# Fitting a minibinder to a nuclear transport factor 2 family protein

The site posed a problem of mixed chemistry: aromatic and aliphatic side chains lay among charges of both signs, so covering one kind of surface meant approaching the other. The target was a nuclear transport factor 2 family protein from Bacteroidota. All structures and binding outcomes here were predicted by a model, not measured.

Target sequence: MRYLYVTLLCLLATASLKAQSDTAAVKHAVDKLFTAMHSSDSTTLKECFSPNAVFQTISNENGKTEVKNVSVARFAEIIGKTPKGDVDERITYGAIHIDAALASVWTPYRYYYQGQFHHCGVNVFQLVKLNGKWKIQYVIDTRRKDACVEEEKAAQ

Starting binder: RDEIIALLKEMPDDDVYFLKQYFPPPFDYLINPDPDGSDEEKERAFANLLEILRDFKEEKEQQ

Computed backbone of the complex, before any changes:
Amino acid sequence: MRYLYVTLLCLLATASLKAQSDTAAVKHAVDKLFTAMHSSDSTTLKECFSPNAVFQTISNENGKTEVKNVSVARFAEIIGKTPKGDVDERITYGAIHIDAALASVWTPYRYYYQGQFHHCGVNVFQLVKLNGKWKIQYVIDTRRKDACVEEEKAAQ
Amino acid sequence: RDEIIALLKEMPDDDVYFLKQYFPPPFDYLINPDPDGSDEEKERAFANLLEILRDFKEEKEQQ
């Protein structure tokens, strides 16, 4: 009886550590994109995405909502030609949901160019685990010049 | 400046939109003829944009 309880408690502890490790790995995969952007590292930026990834943004000019598209290769080229340190997208983490090889991540963000605020919104990432690595399969964002999502203290 | 405008007309509109969003200064300078930046800052911004646009054209021609 005593050994059964200890064995069960150890199994529950290892399951909790695995779940926490998956969340950290997903966050690391998303963080890697923004570090690559800040470093103007087009090679690492492309590696953040799966081979068939989709990158879109929602524009809302003059009250008209449209979806704009860019290839990952073109986005990486644009970022790679900016001077190192000029591109600075700062995120926070909202909801993160993981089911097997799928992750969904909500990140409020502020984009700065040469230290000046340019726009903000929310990124929504869908990631897949391919060959043991989390890759961005789809990202779409909103963007606007004001009314940014406020940074909130953790609920502790 | 004339080469930049010609190259931009060859690009998909969405690619130009993303370029404006992530690399704003040269586009701000094109829209506002009297911006606050120094002549050196403006020239550097245009030079950087031109390099991006020329690289895009070279990749397209190699396909």
């Amino acid at each position: 009886m005593r050994y059964l309880y200890v064995t069960l408690l150890c199994l529950l502890a290892t399951a909790s550590l695995k779940a926490q490790s998956d969340t950290a790995a997903v966050k690391h995969a998303v963080d890697k994109l923004f570090t690559a952007m800040h470093s103007s590292d087009s090679t690492t930026l492309k590696e953040c995405f799966s081979p068939n990834a989709v990158f879109q943004t929602i524009s809302n000019e003059n009250g008209k909502t449209e979806v704009k598209n860019v290839s990952v290769a073109r986005f990486a080229e644009i970022i790679g030609k900016t001077p190192k340190g000029d591109v600075d997208e700062r995120i926070t983490y909202g909801a993160i949901h993981i089911d097997a090889a799928l992750a969904s991540v909500w990140t409020p963000y502020r984009y700065y160019y040469q230290g000046q605020f340019h726009h903000c919104g929310v990124n929504v990432f869908q990631l897949v685990k391919l060959n043991g690595k989390w890759k961005i399969q789809y990202v779409i964002d909103t963007r606007r010049k004001d009314a940014c999502v406020e940074e909130e203290k953790a609920a502790q | 400046r004339d080469e930049i405008i010609a190259l931009l007309k060859e690009m998909p509109d969405d690619d130009v939109y993303f370029l404006k969003q992530y690399f704003p200064p040269p586009f701000d300078y094109l829209i506002n003829p009297d911006p606050d930046g120094s002549d050196e800052e403006k020239e550097r911004a245009f030079a950087n944009l031109l390099e991006i646009l020329r690289d895009f054209k070279e990749e397209k021609e190699q396909q």

Each trial changed the running best, initially the starting binder. Swapped residues belonged to the binder, and their contact partners to the target.

## D14G+Y17R

Asp14 formed a salt bridge with target Lys68 and a hydrogen bond to the Asn69 backbone, while Tyr17 lay against Thr57, Ser59, Lys68 and Arg143. Predicted binding was much weaker. The variant could not be placed reliably, perhaps because it removed an acid and added positive charge beside Lys68.

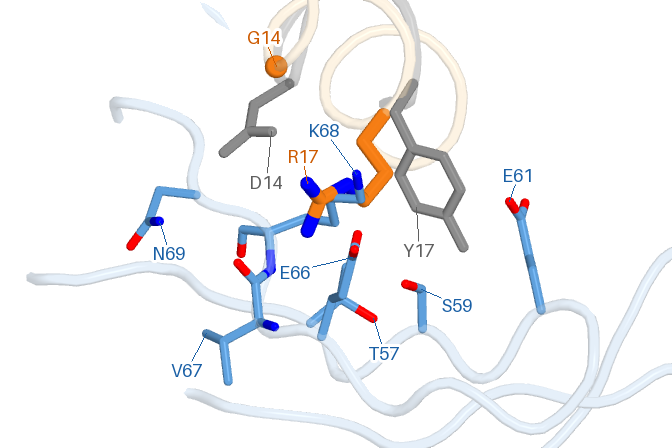
D14G+Y17R on the earlier pose near target Lys68 and Asn69, with old side chains gray, new ones orange and target residues blue. Each close-up shows one of several predicted models, with close polar atoms joined by dashes; the discussion ignores those that don't recur across predictions.

## Q21E+K60R+Q63E

Gln21 rested against target Arg143; Lys60 and Gln63 had no lasting partners. Predicted affinity increased, making this the running best. Glu21 formed a salt bridge with Arg143, a plausible source of the gain, while Arg60 and Glu63 only grazed Arg74.

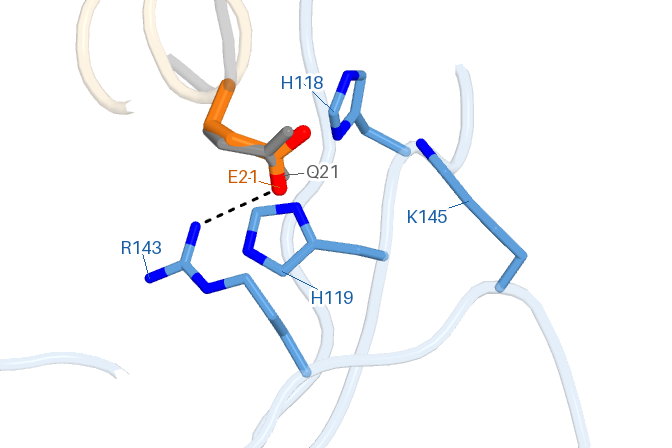
Q21E beside target His118 and Arg143.

## Y22F+D55I+E59S

Tyr22 sat among target Met37, Phe75, Ile79 and Tyr111 and hydrogen-bonded to Arg143. Asp55 touched Glu77, and Glu59 paired with Arg74. The variant came out far behind in the prediction. Phe22 lost Ile79 and Arg143, the binder's Ser59 made no salt bridge, and Ile55's contacts with Glu77 and Lys81 apparently did not compensate.

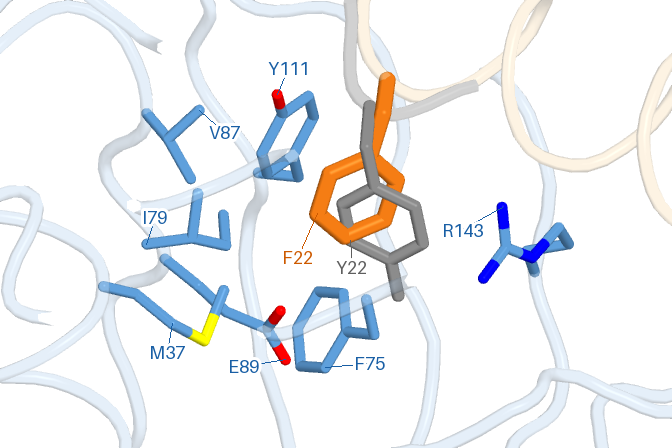
Y22F among target Met37, Phe75 and Tyr111.

## Y22E+F56A

Tyr22 occupied that hydrophobic pocket, and Phe56 covered target Arg74, Glu77 and Ile78. The pair was computed to be unfavorable. The binder shifted, putting Glu22 near target Ser59 and Glu61, while Ala56 kept only Arg74. The pocket probably suited a charge poorly.

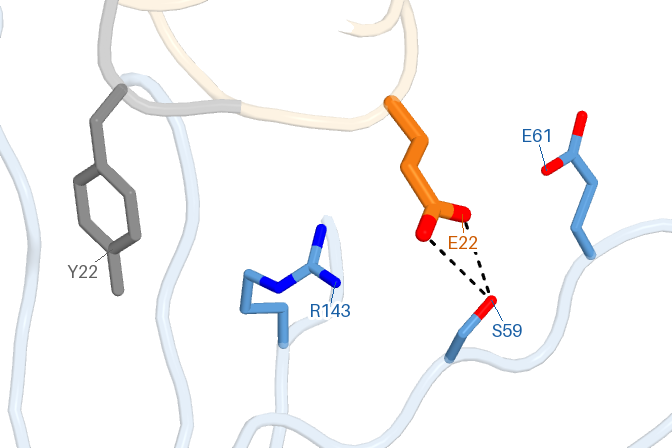
Y22E near target Ser59, Glu61 and Arg143, with the old binder overlaid on the new pose.

## D55Y+F56W+E59D

Asp55, Phe56 and Glu59 faced the target helix bearing Arg74, Glu77 and Ile78. Predicted affinity decreased sharply. Tyr55 touched Glu77, Trp56 touched Arg74 and Ile78, and Asp59 kept the salt bridge. The contacts explained little, though the bulkier rings may have fitted badly.

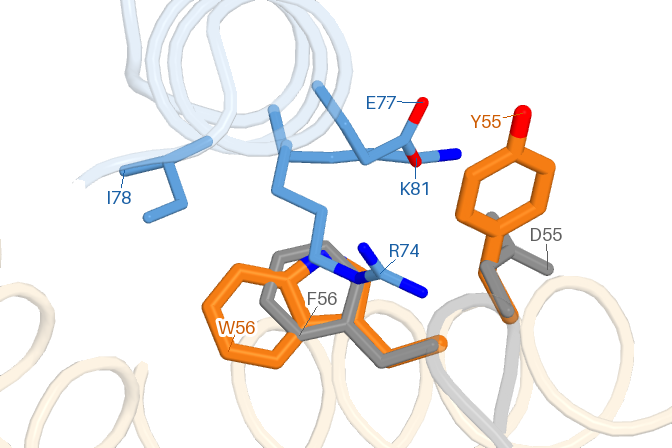
D55Y+F56W against target Arg74, Glu77 and Ile78.

## D15E+Y22F+R60P

Asp15 paired with target Arg74, which Arg60 brushed, and Tyr22 filled the pocket. This was a far poorer predicted binder, with no dependable placement. Proline may have disrupted the binder's last helix, but its effect was not isolated.

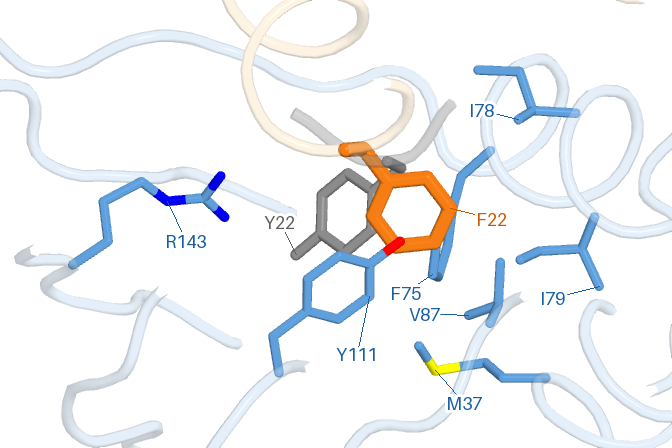
Y22F near target Phe75, Ile79 and Tyr111.

## Y17N+P24M

Tyr17 spanned the target's strands around Ser59 and Lys68, and Pro24 met Tyr113 and His118. The swaps were computed to be strongly unfavorable. No trustworthy complex emerged; either ring may have supplied a shape its replacement lacked.

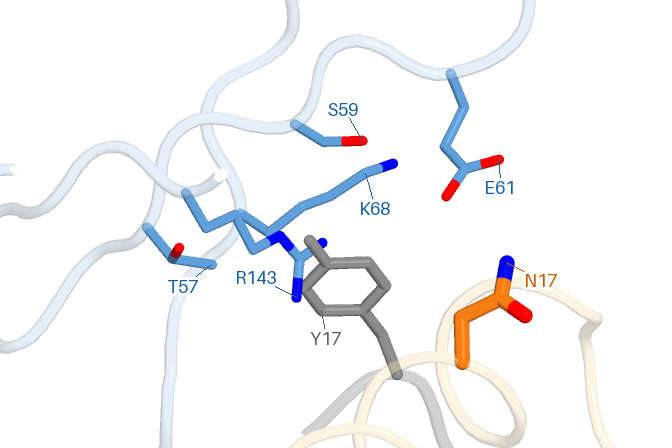
Y17N beside target Thr57, Ser59 and Lys68.

## K20M+E59D

Lys20 skimmed target His118, and Glu59 bridged to Arg74. Predicted binding was weaker. Met20 remained peripheral, while the shorter Asp59 lost the bridge here yet stayed near Glu77, plausibly leaving repulsion uncompensated.

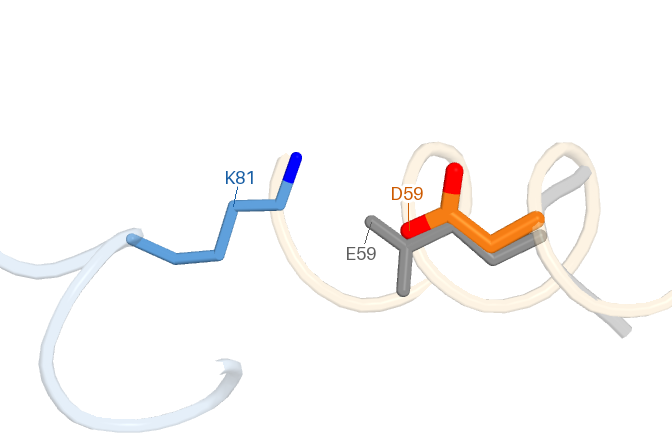
E59D with target Lys81, the old binder overlaid on the new pose.

## P25V+F56L+E59M

Pro25 touched target Tyr113, Phe56 covered the target helix, and Glu59 lay between Arg74 and the like-charged Glu77. The variant came out ahead in the prediction and became the running best. Val25 and Leu56 kept their predecessors' partners, while Met59 stretched along Ala73, Arg74 and Glu77. Nonpolar contact without repulsion may have outweighed the lost salt bridge.

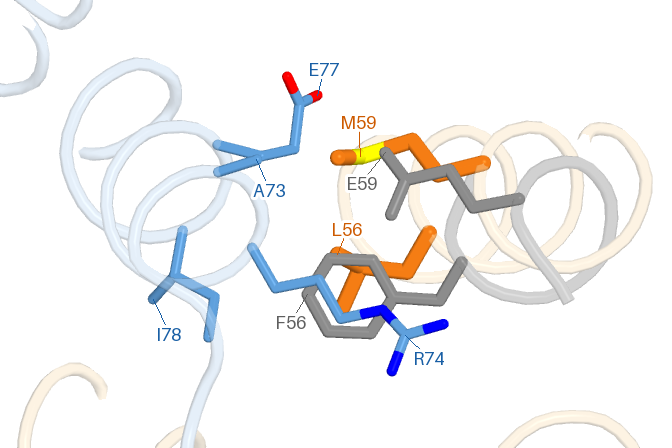
F56L+E59M along target Ala73, Arg74, Glu77 and Ile78.

## F18Y+E21F+E63Q

Phe18 nestled against target Phe55, Thr57 and Lys68 through Val70; Glu21 and Glu63 paired with Arg143 and Arg74, respectively. Predicted affinity decreased greatly. Tyr18 added hydrogen bonds to Thr57 and Lys68, and Phe21 reached His118 and His119, but both salt bridges vanished. Their loss, or burial of the hydroxyl, may have cost more than was gained.

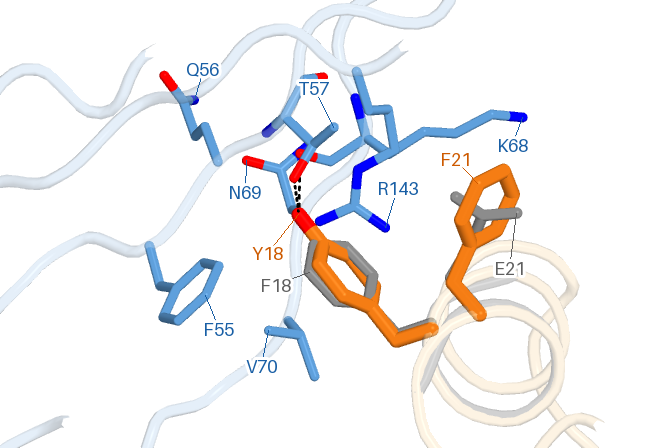
F18Y+E21F near target Thr57, Lys68 and Arg143.

## L19F+Y22F

Leu19 leaned on target Ile78, and Tyr22 held the pocket. A much poorer predicted binder resulted. Phe19 found no new partner, and Phe22 again lost Ile79 and Arg143, suggesting that the rings fitted less well.

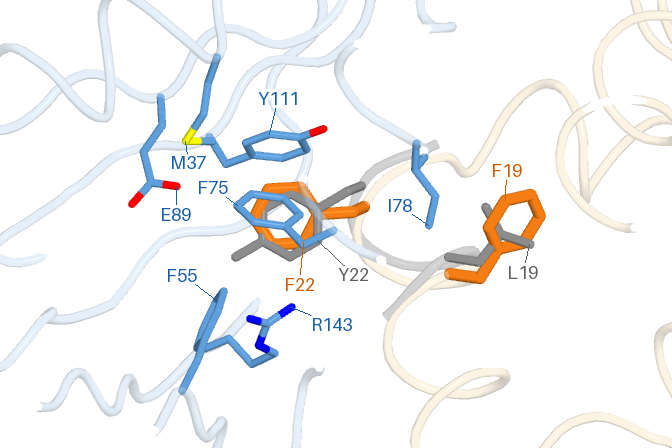
L19F+Y22F around target Phe75, Ile78 and Tyr111.

## Y17W+N48D+L56M

Tyr17 covered the target's strands, Asn48 grazed Pro83, and Leu56 met Arg74, Glu77 and Ile78. This trial came out behind in the prediction. Trp17 gained a hydrogen bond to target Glu61, but Asp48 had no stable partner and Met56 kept only Ile78. The binder's Tyr22 also lost its backbone bond to target Tyr111, suggesting a looser fit.

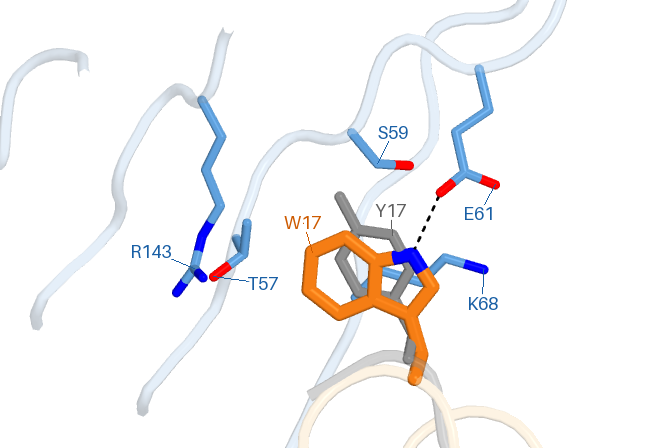
Y17W beside target Ser59, Glu61 and Lys68.

## D14V+F18E

Asp14 engaged target Lys68 and Asn69, while Phe18 lay against Phe55 and Val70. Binding was predicted to be far weaker, and the binder's position became uncertain. Losing a salt bridge and bringing an acid to a nonpolar patch were both plausible causes.

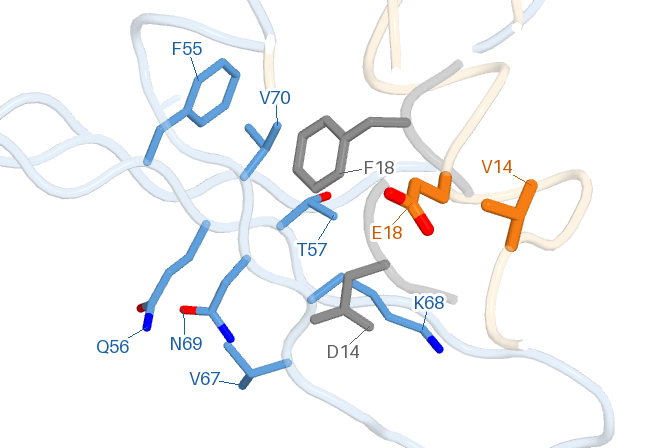
D14V+F18E on the earlier pose near target Phe55, Lys68 and Val70.

## D15E+Y22M+E51I

Asp15 and Glu51 paired with target Arg74 and Lys81, respectively, and Tyr22 occupied the pocket. The combination was computed to be favorable and became the running best. Glu15 kept its bridge, and Ile51 lay along Lys81. Met22 touched Phe75, Ile79 and Val87, retaining the backbone bond to Tyr111. Neither ring nor hydroxyl was therefore essential in this combination; a flexible chain may have molded to the pocket.

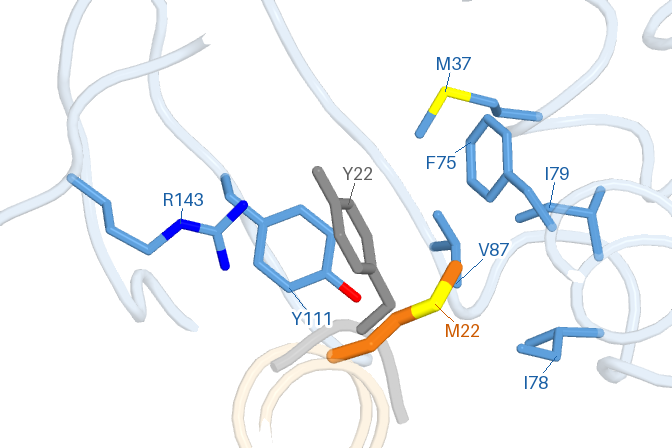
Y22M among target Phe75, Ile79 and Val87.

## M22F+I51V+R60K

Met22 sat in the pocket, Ile51 touched target Lys81, and Arg60 brushed Arg74. Predicted affinity decreased steeply. Val51 and Lys60 kept those partners, whereas Phe22 traded Ile79 and Val87 for Met37 and Tyr111. The rigid ring perhaps sat less well than methionine.

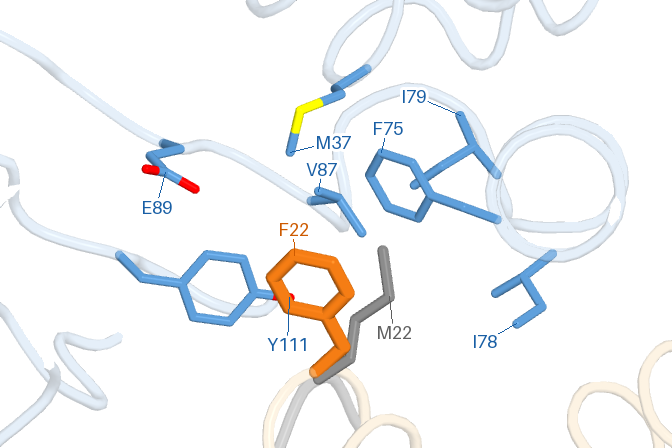
M22F near target Met37, Phe75 and Tyr111.

## I31V+D55A

Ile31 made no persistent contact; Asp55 paired with target Lys81 but lay beside the acidic Glu77. Predicted binding was stronger, and both swaps entered the running best. Val31 stayed off the interface, while Ala55 touched Glu77 and Lys81, probably with the repulsion relieved.

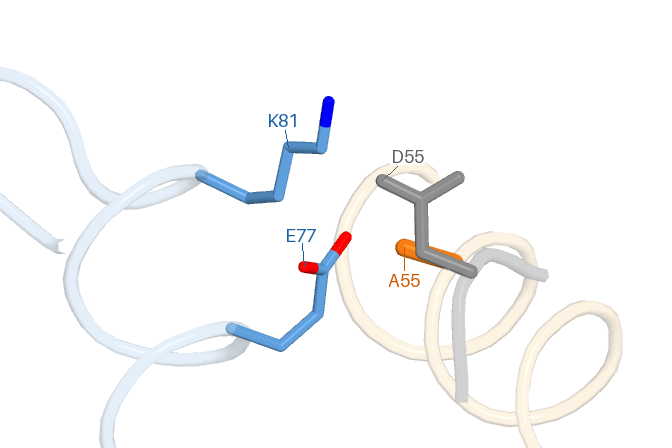
D55A beside target Glu77 and Lys81.

## D14S+F23I

Asp14 held target Lys68 and Asn69, and Phe23 touched Ile78, Thr82 and Tyr113. Predicted affinity was essentially unchanged, so the running best stood. Ser14 merely touched Lys68, and Ile23 kept only Tyr113. New contacts from the binder's Tyr17 and Met22 may have compensated.

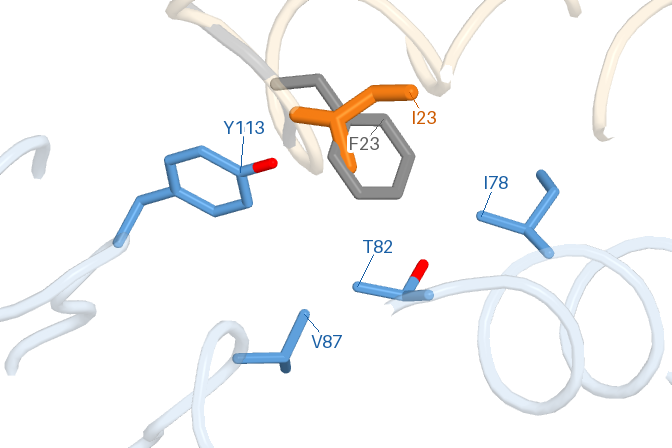
F23I near target Ile78, Thr82 and Tyr113.

## P24S+I51T

Pro24 rested against target Tyr113 and His118, and Ile51 against Lys81. The prediction put this pair far behind. Ser24 hardly reached either ring, although Thr51 retained Lys81. Both swaps reduced nonpolar surface, a likely cost.

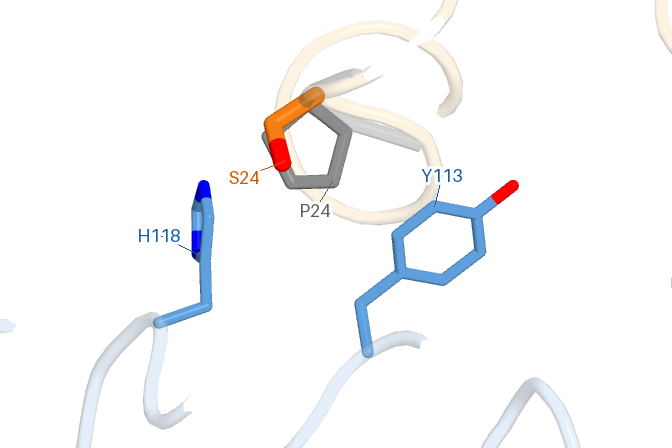
P24S beside target Tyr113 and His118.

## F18P+L56M+E63M

Phe18 now contacted target Phe55, Val70, Phe75 and Ile78; Leu56 lay on the target helix, and Glu63 grazed Arg74. Predicted binding was much weaker, with no reliable arrangement of the complex. Proline removed a well-embedded ring and probably distorted the binder's second helix.

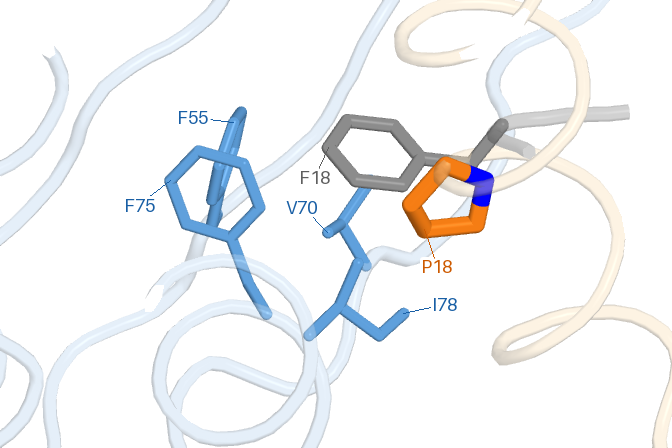
F18P among target Phe55, Val70, Phe75 and Ile78.

## The accumulated swaps

The overall best carried D15E+Q21E+Y22M+P25V+I31V+E51I+D55A+F56L+E59M+K60R+Q63E. It was a far better predicted binder than the start, with a confidently modelled interface.

Final sequence: RDEIIALLKEMPDDEVYFLKEMFPVPFDYLVNPDPDGSDEEKERAFANLLIILRALKEMREQE

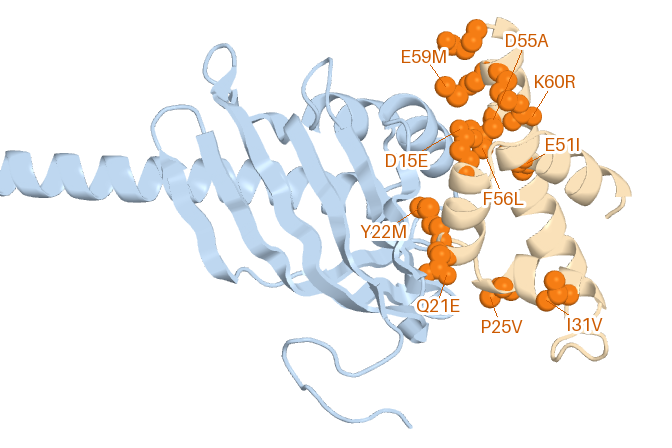
The final complex, with the target pale blue, the binder pale orange and changed side chains as orange spheres.

Because swaps always came in groups, preferences at single positions remained inferences. The predictions favored a nonpolar binder core: Phe18 against target Phe55 and Val70, a flexible Met22 beside Ile79 and Val87, and Pro24 against Tyr113 and His118, with the binder's Tyr17 covering the strands. Around it, they favored binder acids at 15 and 21 facing target Arg74 and Arg143, although the acid at 14 appeared replaceable by serine. Along the target helix, where Glu77 lay between Arg74 and Lys81, they preferred uncharged, nonaromatic binder residues: Ile51, Ala55, Leu56 and Met59.

The changes to avoid, by these predictions, were replacing the binder's Tyr17, Phe18 or Pro24, putting phenylalanine or glutamate at 22, and placing bulky rings at both 55 and 56.